# Swapping residues in a nanobody against a Streptomyces DUF4440 protein

The target is a DUF4440 domain-containing protein from Streptomyces: MSTIATTTDAAAVRALFEANSRAWGDTEAFAGTFTEDADYVTFFGGRMTGRHAIAEGHRGLFEGVLKGSRLYAEIEDLAFPAPGIALVHSRGAVLKGKRTRPSARALSVQTYVMTRGADGRWLIRVFQNTRHRPRVEAFSNWLAHRFGPRGK

The starting nanobody, numbered sequentially along its chain, is: QVQLVETGGGSVQAGDSLTLSCAASERSAPIYLVGWYRQVPGKEREPVAALRVYGGSTNYADSVEGRFTISRDNAKNTMYLRMSSLKPEDTAVYYCAAGIWLGMAGDKVYWGQGTQVTVSS

Structure prediction before any mutation:
Amino acid sequence: MSTIATTTDAAAVRALFEANSRAWGDTEAFAGTFTEDADYVTFFGGRMTGRHAIAEGHRGLFEGVLKGSRLYAEIEDLAFPAPGIALVHSRGAVLKGKRTRPSARALSVQTYVMTRGADGRWLIRVFQNTRHRPRVEAFSNWLAHRFGPRGK
Amino acid sequence: QVQLVETGGGSVQAGDSLTLSCAASERSAPIYLVGWYRQVPGKEREPVAALRVYGGSTNYADSVEGRFTISRDNAKNTMYLRMSSLKPEDTAVYYCAAGIWLGMAGDKVYWGQGTQVTVSS
């Protein structure tokens, strides 16, 4: 039986989701949406532990290859499995140029665990990104696909 | 922008060893995947070896397993392909490749310019 969330909690969680999306490109604002001890799991299984590591893992990207990009993100499901804990599933992609929608191929799916701290503020405690690529072949075949002519 | 530069190619005799190097030119987004491919003229590039940076797992093409070793240095500036017991069929242009993590944007593959390896019988 899921916990019934207050209107205030659901609004706060959606505001956090939107604030994280708007902070894309701003290293300190982006990292600030995570708890101090947050876990960020990449689609390839890498892990950044803690707000500082999350900031440093994105700083070069935001200053370089992702400069000027924007985050497209959309909540698919929101649940409150326990008091002060939210589970968010979303679809998202990074947009460049004048694009307002991602291609279907660019979409990935995300899971967030958000927590309300003792001060009542909601922050992201766990984030995981998974690419939307069912039927990816075994590791060696997946590598061939990524490094083959189509990967250029 | 990441630039990859291969060195270490050349002409050798069957049975010899050769080590290829691939240097990344600048700091950038984290490399999470490194690989070597080769191409014989008139054929498509084929994978030779791959290394996942996280976890350290490696994969090799059947034709080179046991003879070739992929590695990288810890500073992530240089990766290597050590080739031993070379055969004439190993003759090809060898390309290094790197998968660069781009956050939620996914990744991007960068290729080196290639280095020729020629193995004479």

Every structure and change in binding described here is predicted, not measured.

## M104K and D107Q

What happens when the nanobody's CDR3 takes M104K and D107Q? The design ranks far worse, so the starting nanobody remains the parent sequence, which only a better-ranked design replaces.

Met104 originally sits among target Trp24, Leu71, Gly92, Gln110 and Phe127, while Asp107 forms salt bridges with target Arg131 and Arg146. The variant has no reliable pose, but burying a charge and losing those bridges could both hurt.

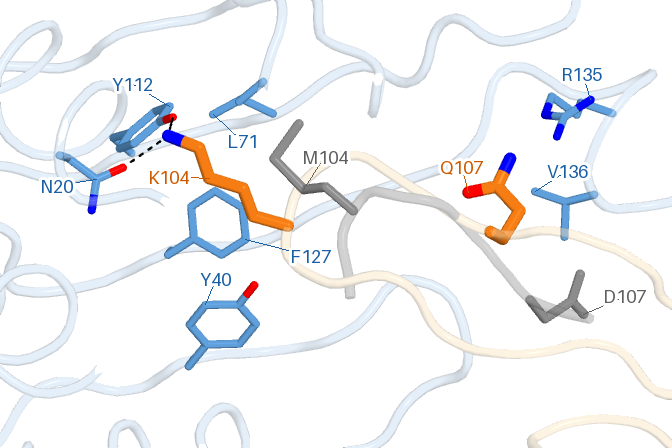
M104K and D107Q with target Leu71, Phe127 and Arg135; old side chains are gray, new ones orange and target residues blue. Here and below, any dashes link polar atoms that lie close in one sampled model; the description keeps to bonds found in a majority of the models.

## A50G and W101T

How do the smaller residues of A50G and W101T fare? They rank far worse, and the nanobody cannot be placed confidently. Its Trp101 normally lies against a broad target patch including Tyr40, Phe43, Phe44 and Leu61, which threonine probably cannot cover. Glycine also removes the methyl that meets target Leu143.

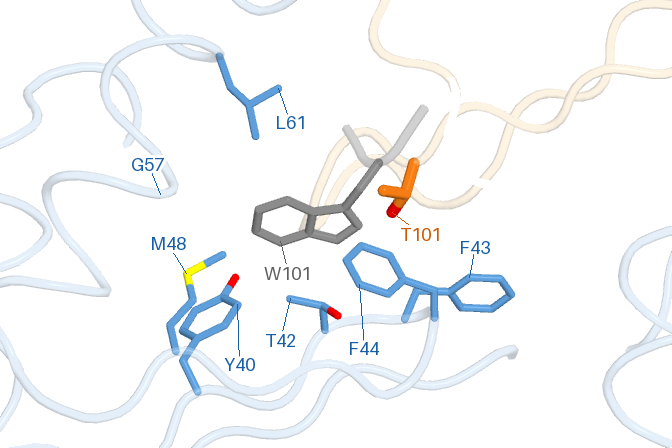
W101T with target Tyr40, Phe43, Phe44 and Leu61.

## Y32V, R52Y, L102D and G106F

What about Y32V, R52Y, L102D and G106F together? This set ranks far worse, with no dependable pose. The binder gives up Tyr32's ring against target Phe43 and Phe44, and puts a charge where Leu102 meets target Val65. Either could be costly.

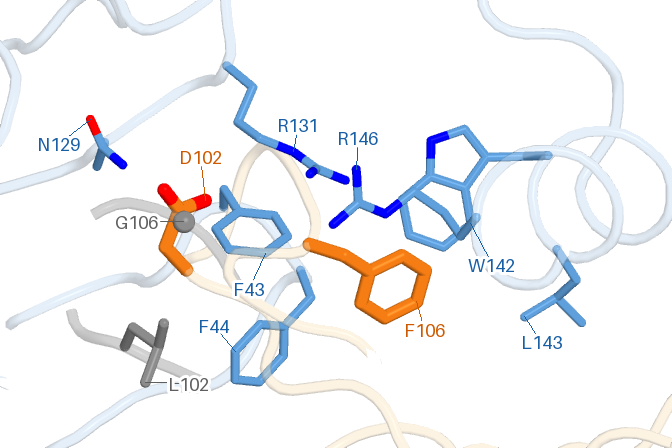
G106F and L102D, overlaid on the parent's pose, with target Phe43, Arg131 and Trp142.

## Y32K, G99P and D107R

Where do Y32K, G99P and D107R leave the design? It ranks far worse, and its placement is uncertain. Reversing Asp107's charge may repel target Arg131 and Arg146, while proline could distort CDR3.

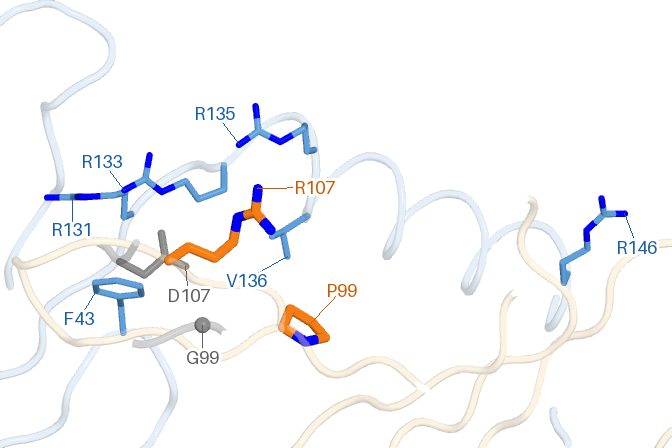
D107R and G99P with target Phe43, Arg131 and Arg146.

## Y54G, A98Y and G103Y

Does redistributing tyrosines through Y54G, A98Y and G103Y help? The result ranks far worse and lacks a trustworthy pose. Binder Tyr54's packing against target Phe44 and Gly46 is removed, and a ring may not fit where binder Gly103 grazes target Leu61.

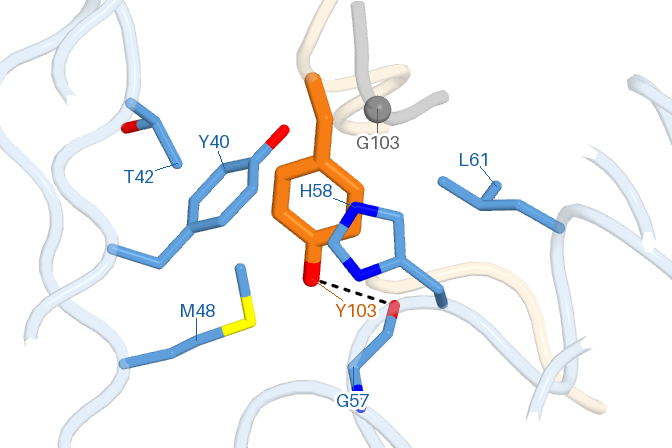
G103Y with target Tyr40, His58 and Leu61.

## P30I, G99A and M104F

What follows from P30I, G99A and M104F? The design ranks better and becomes the parent sequence.

Binder Phe104 keeps methionine's neighbors, including target Trp24, Leu71 and Phe127, and a rigid ring plausibly fills this aromatic pocket more snugly. Ile30 gains a light touch on target Phe44 and Gly57, while Ala99 makes no lasting contact. The pose also shifts, so no single swap can take the credit.

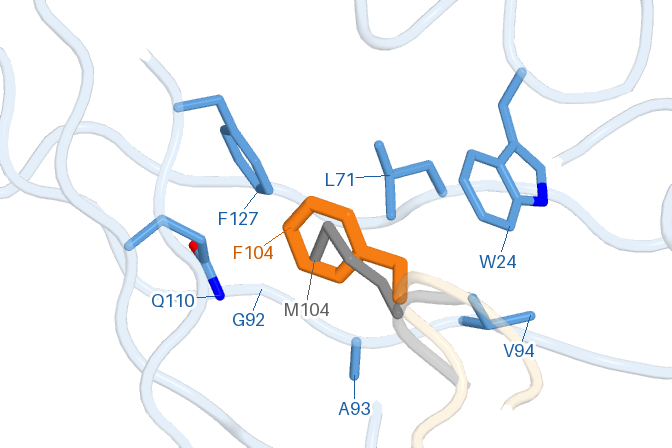
M104F with target Trp24, Leu71 and Phe127.

## L33I, A50I and F104E

How does the new parent take L33I, A50I and F104E? The variant ranks worse. Ile33 and Ile50 preserve the contacts with target Phe139 and Leu143. Glu104 stays among target Trp24, Leu71 and Phe127 but loses Gly92 and Gln110. Stripping water from a carboxylate in such oily surroundings is the likeliest cost.

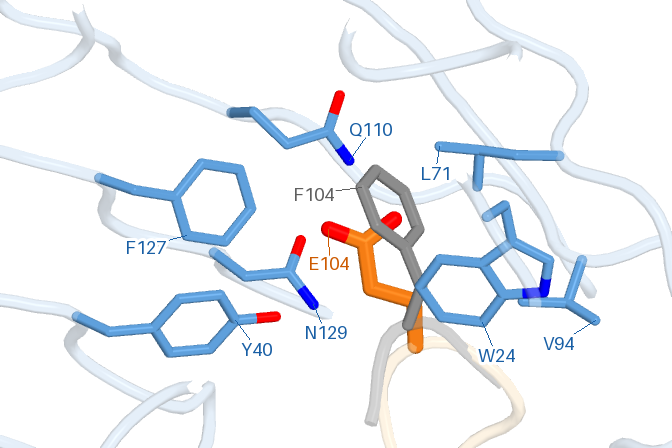
F104E with target Trp24, Leu71 and Phe127.

## L33Y, Y54F and F104W

Do L33Y, Y54F and F104W change the ranking? It stays about level, and the parent sequence is kept. Trp104 additionally reaches target Ala73 and Ala93, suggesting the pocket has room to spare. Phe54 holds tyrosine's contacts without the hydroxyl, and Tyr33 trades target Phe139 for Leu143.

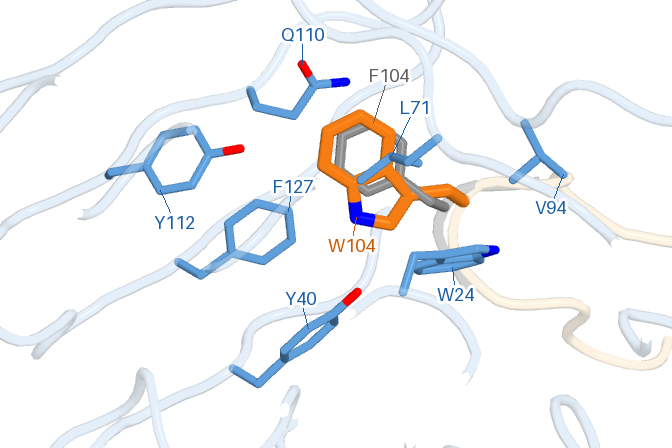
F104W with target Trp24, Leu71 and Phe127.

## Y32S, A97L, D107S and V109A

What comes of Y32S, A97L, D107S and V109A? They rank far worse, leaving the pose unresolved. Binder Tyr32 and Asp107 both lean on target Phe43, and serines probably replace neither that packing nor the salt bridge to target Arg131. The other swaps alter residues without stable target contacts.

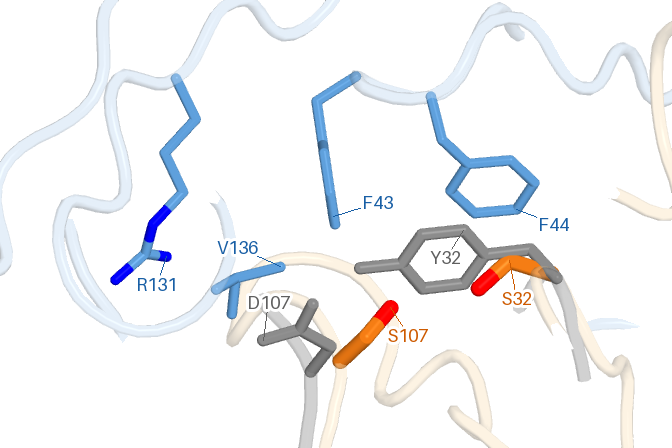
D107S and Y32S with target Phe43, Phe44 and Arg131.

## L102M, G103V and F104L

Can CDR3 exchange nonpolar residues through L102M, G103V and F104L? This combination ranks far worse and yields no credible pose. Valine may crowd the spot where Gly103 skims target Leu61 and Asn129, and leucine may fill the target's Trp24 pocket less well than phenylalanine.

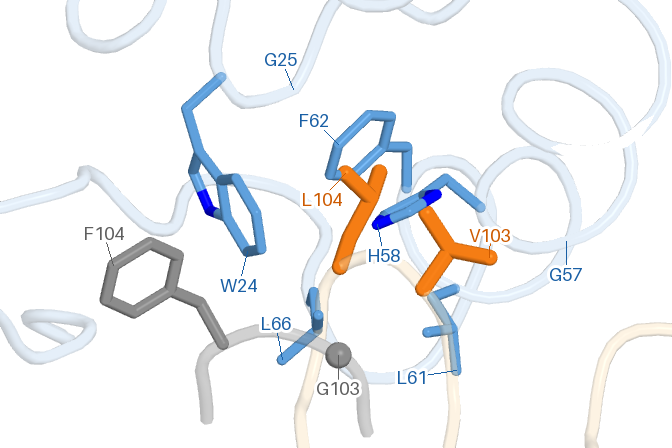
F104L and G103V, overlaid on the parent's pose, with target Trp24, His58 and Leu61.

## Y32L, A50Y and D107M

How do Y32L, A50Y and D107M compare with the parent sequence? They rank far worse, with no clear placement. Methionine cannot keep the salt bridge to target Arg131, leucine offers target Phe43 and Phe44 no ring, and tyrosine may be too bulky beside target Leu143.

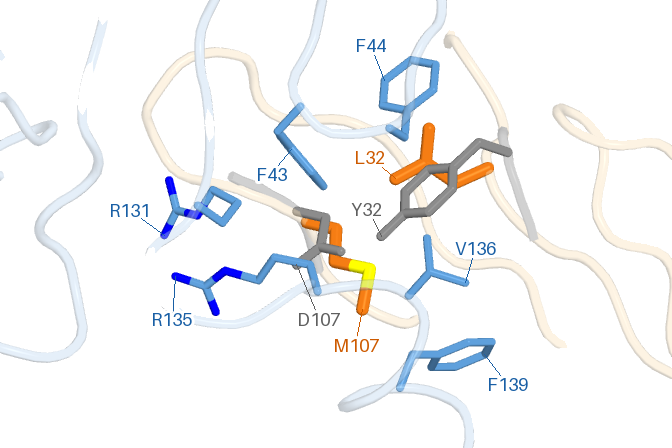
D107M and Y32L with target Phe43, Phe44 and Arg131.

## Y32W, W101Y, F104D and Y110R

What is the effect of Y32W, W101Y, F104D and Y110R? The design ranks far worse, and its contacts cannot be read reliably. Aspartate seems a poor match for the pocket lined by target Trp24 and Phe127, as glutamate does, but this round cannot separate the swaps.

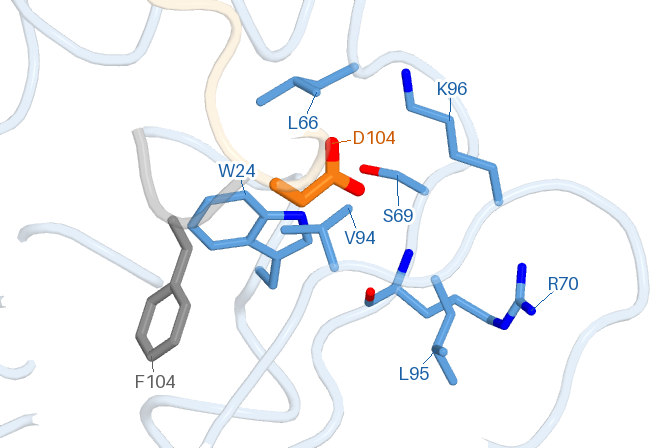
F104D, overlaid on the parent's pose, with target Trp24, Leu66 and Val94.

## Y32R, Y54V, L102E and G103I

Where do Y32R, Y54V, L102E and G103I land? They rank far worse, without a settled pose. The binder loses the Tyr32 and Tyr54 rings against target Phe44, and adds charge and bulk near target Leu61, any of which might contribute.

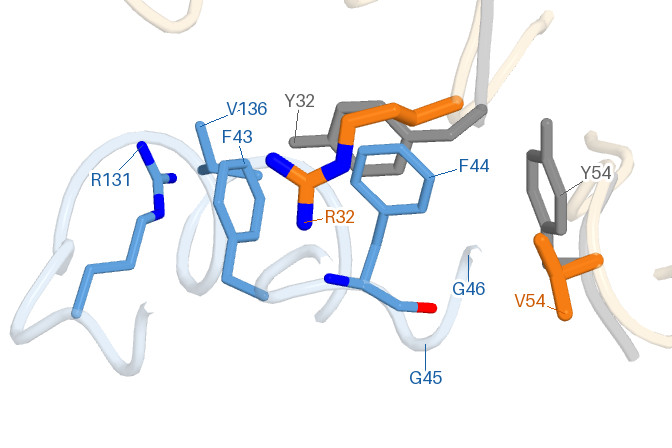
Y32R and Y54V, overlaid on the parent's pose, with target Phe43, Phe44 and Gly46.

## L33M and W101Y

What happens with L33M and W101Y? The pair ranks better, and both swaps enter the parent sequence.

Met33 keeps leucine's contact with target Phe139. Tyr101 retains target Thr42, Phe43, Phe44 and Leu61 but no longer reaches Tyr40, Met48 or His58. Nearby, the backbones of binder Phe104 and Ala105 gain hydrogen bonds to target Asn129 and Arg131, respectively, while Ala105 leaves target Val94. Those bonds may outweigh the lost packing.

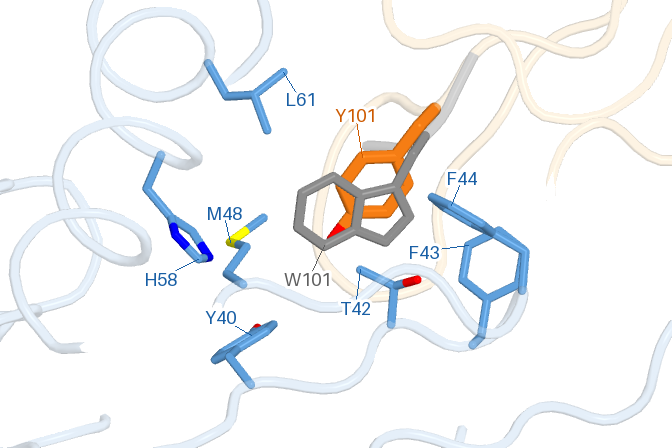
W101Y with target Tyr40, Phe43, Phe44 and Leu61.

## R52G and Y101I

Are R52G and Y101I tolerated? Together they rank far worse, and no convincing pose emerges. Glycine cannot supply the side chain of Arg52, a residue that hydrogen-bonds to target Ser140, and isoleucine lacks the flat face that Tyr101 presents to target Phe43 and Phe44.

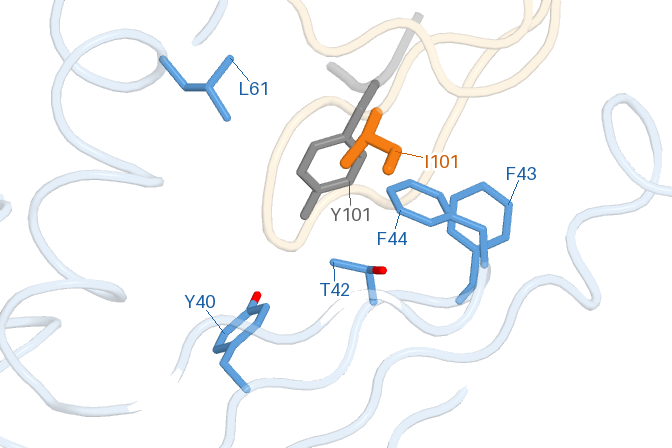
Y101I with target Thr42, Phe43 and Phe44.

## G35M, G55R, Y101W and G106T

How does the design respond to G35M, G55R, Y101W and G106T? It ranks better, and all four swaps carry forward.

Trp101 recovers target Tyr40, Met48 and His58. Met35 rests against target Phe139, which glycine only brushes. Thr106 lightly meets target Phe43 and Val94, and Arg55 has no steady partner. Added hydrophobic packing may explain the gain, though the round does not show that tryptophan alone beats tyrosine.

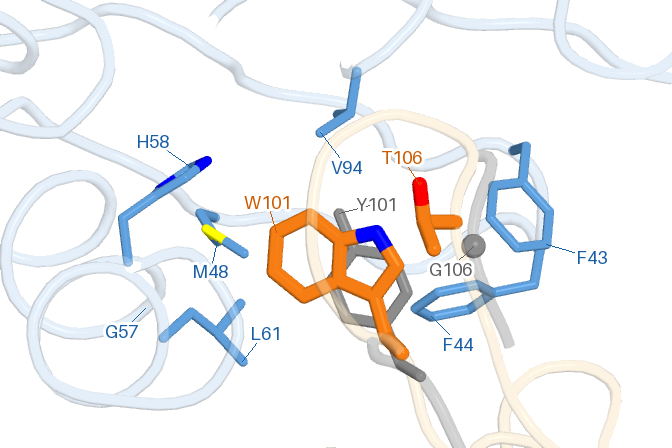
Y101W and G106T with target Phe43, Met48, His58 and Val94.

## I30L, A50P, R52L and T106N

What do I30L, A50P, R52L and T106N bring? The variant ranks worse, so the parent sequence stands. In a shifted pose, Leu30 gives up packing on target Phe44 for a glancing contact with Leu61, and Pro50 moves from target Leu143 to Phe139. Leu52 loses a faint contact with target Ser140, while Asn106 remains peripheral. Looser packing may be responsible.

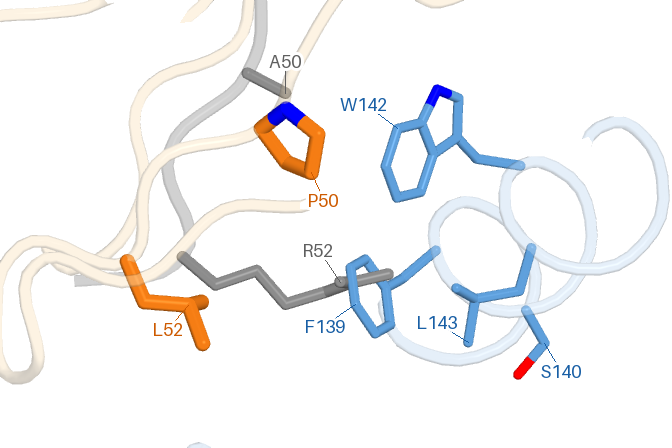
A50P and R52L with target Phe139, Ser140 and Leu143.

## P30I, L33M, G35M, G55R, G99A, M104F and G106T

The best design carries these seven swaps and ranks far better than the start, with a confidently predicted interface: QVQLVETGGGSVQAGDSLTLSCAASERSAIIYMVMWYRQVPGKEREPVAALRVYRGSTNYADSVEGRFTISRDNAKNTMYLRMSSLKPEDTAVYYCAAAIWLGFATDKVYWGQGTQVTVSS

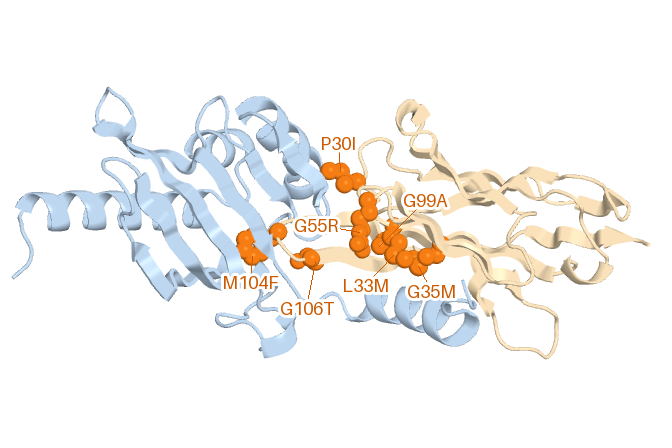
The whole final complex, with the target pale blue, the binder pale orange and side chains that differ from the start as orange spheres.

The predictions favor a binder anchored by aromatic side chains in CDR3. Position 101 suits tryptophan or tyrosine against target Thr42, Phe43, Phe44 and Leu61. Position 104 suits phenylalanine, with tryptophan apparently tolerated, in the pocket of target Trp24, Leu71 and Phe127.

Around these anchors, the favored designs keep binder Tyr32 and a ring at 54 against target Phe44, and Asp107 paired with target Arg131. Nonpolar binder residues such as Met35 and Ala50 cover the target helix bearing Phe139 and Leu143.

The predictions disfavor designs with a charge at 104, a nonaromatic residue at 101, bulk at Gly103, or a replacement for Tyr32, Leu102 or Asp107. Because every round combines swaps, these preferences are inferred from recurring patterns rather than isolated effects.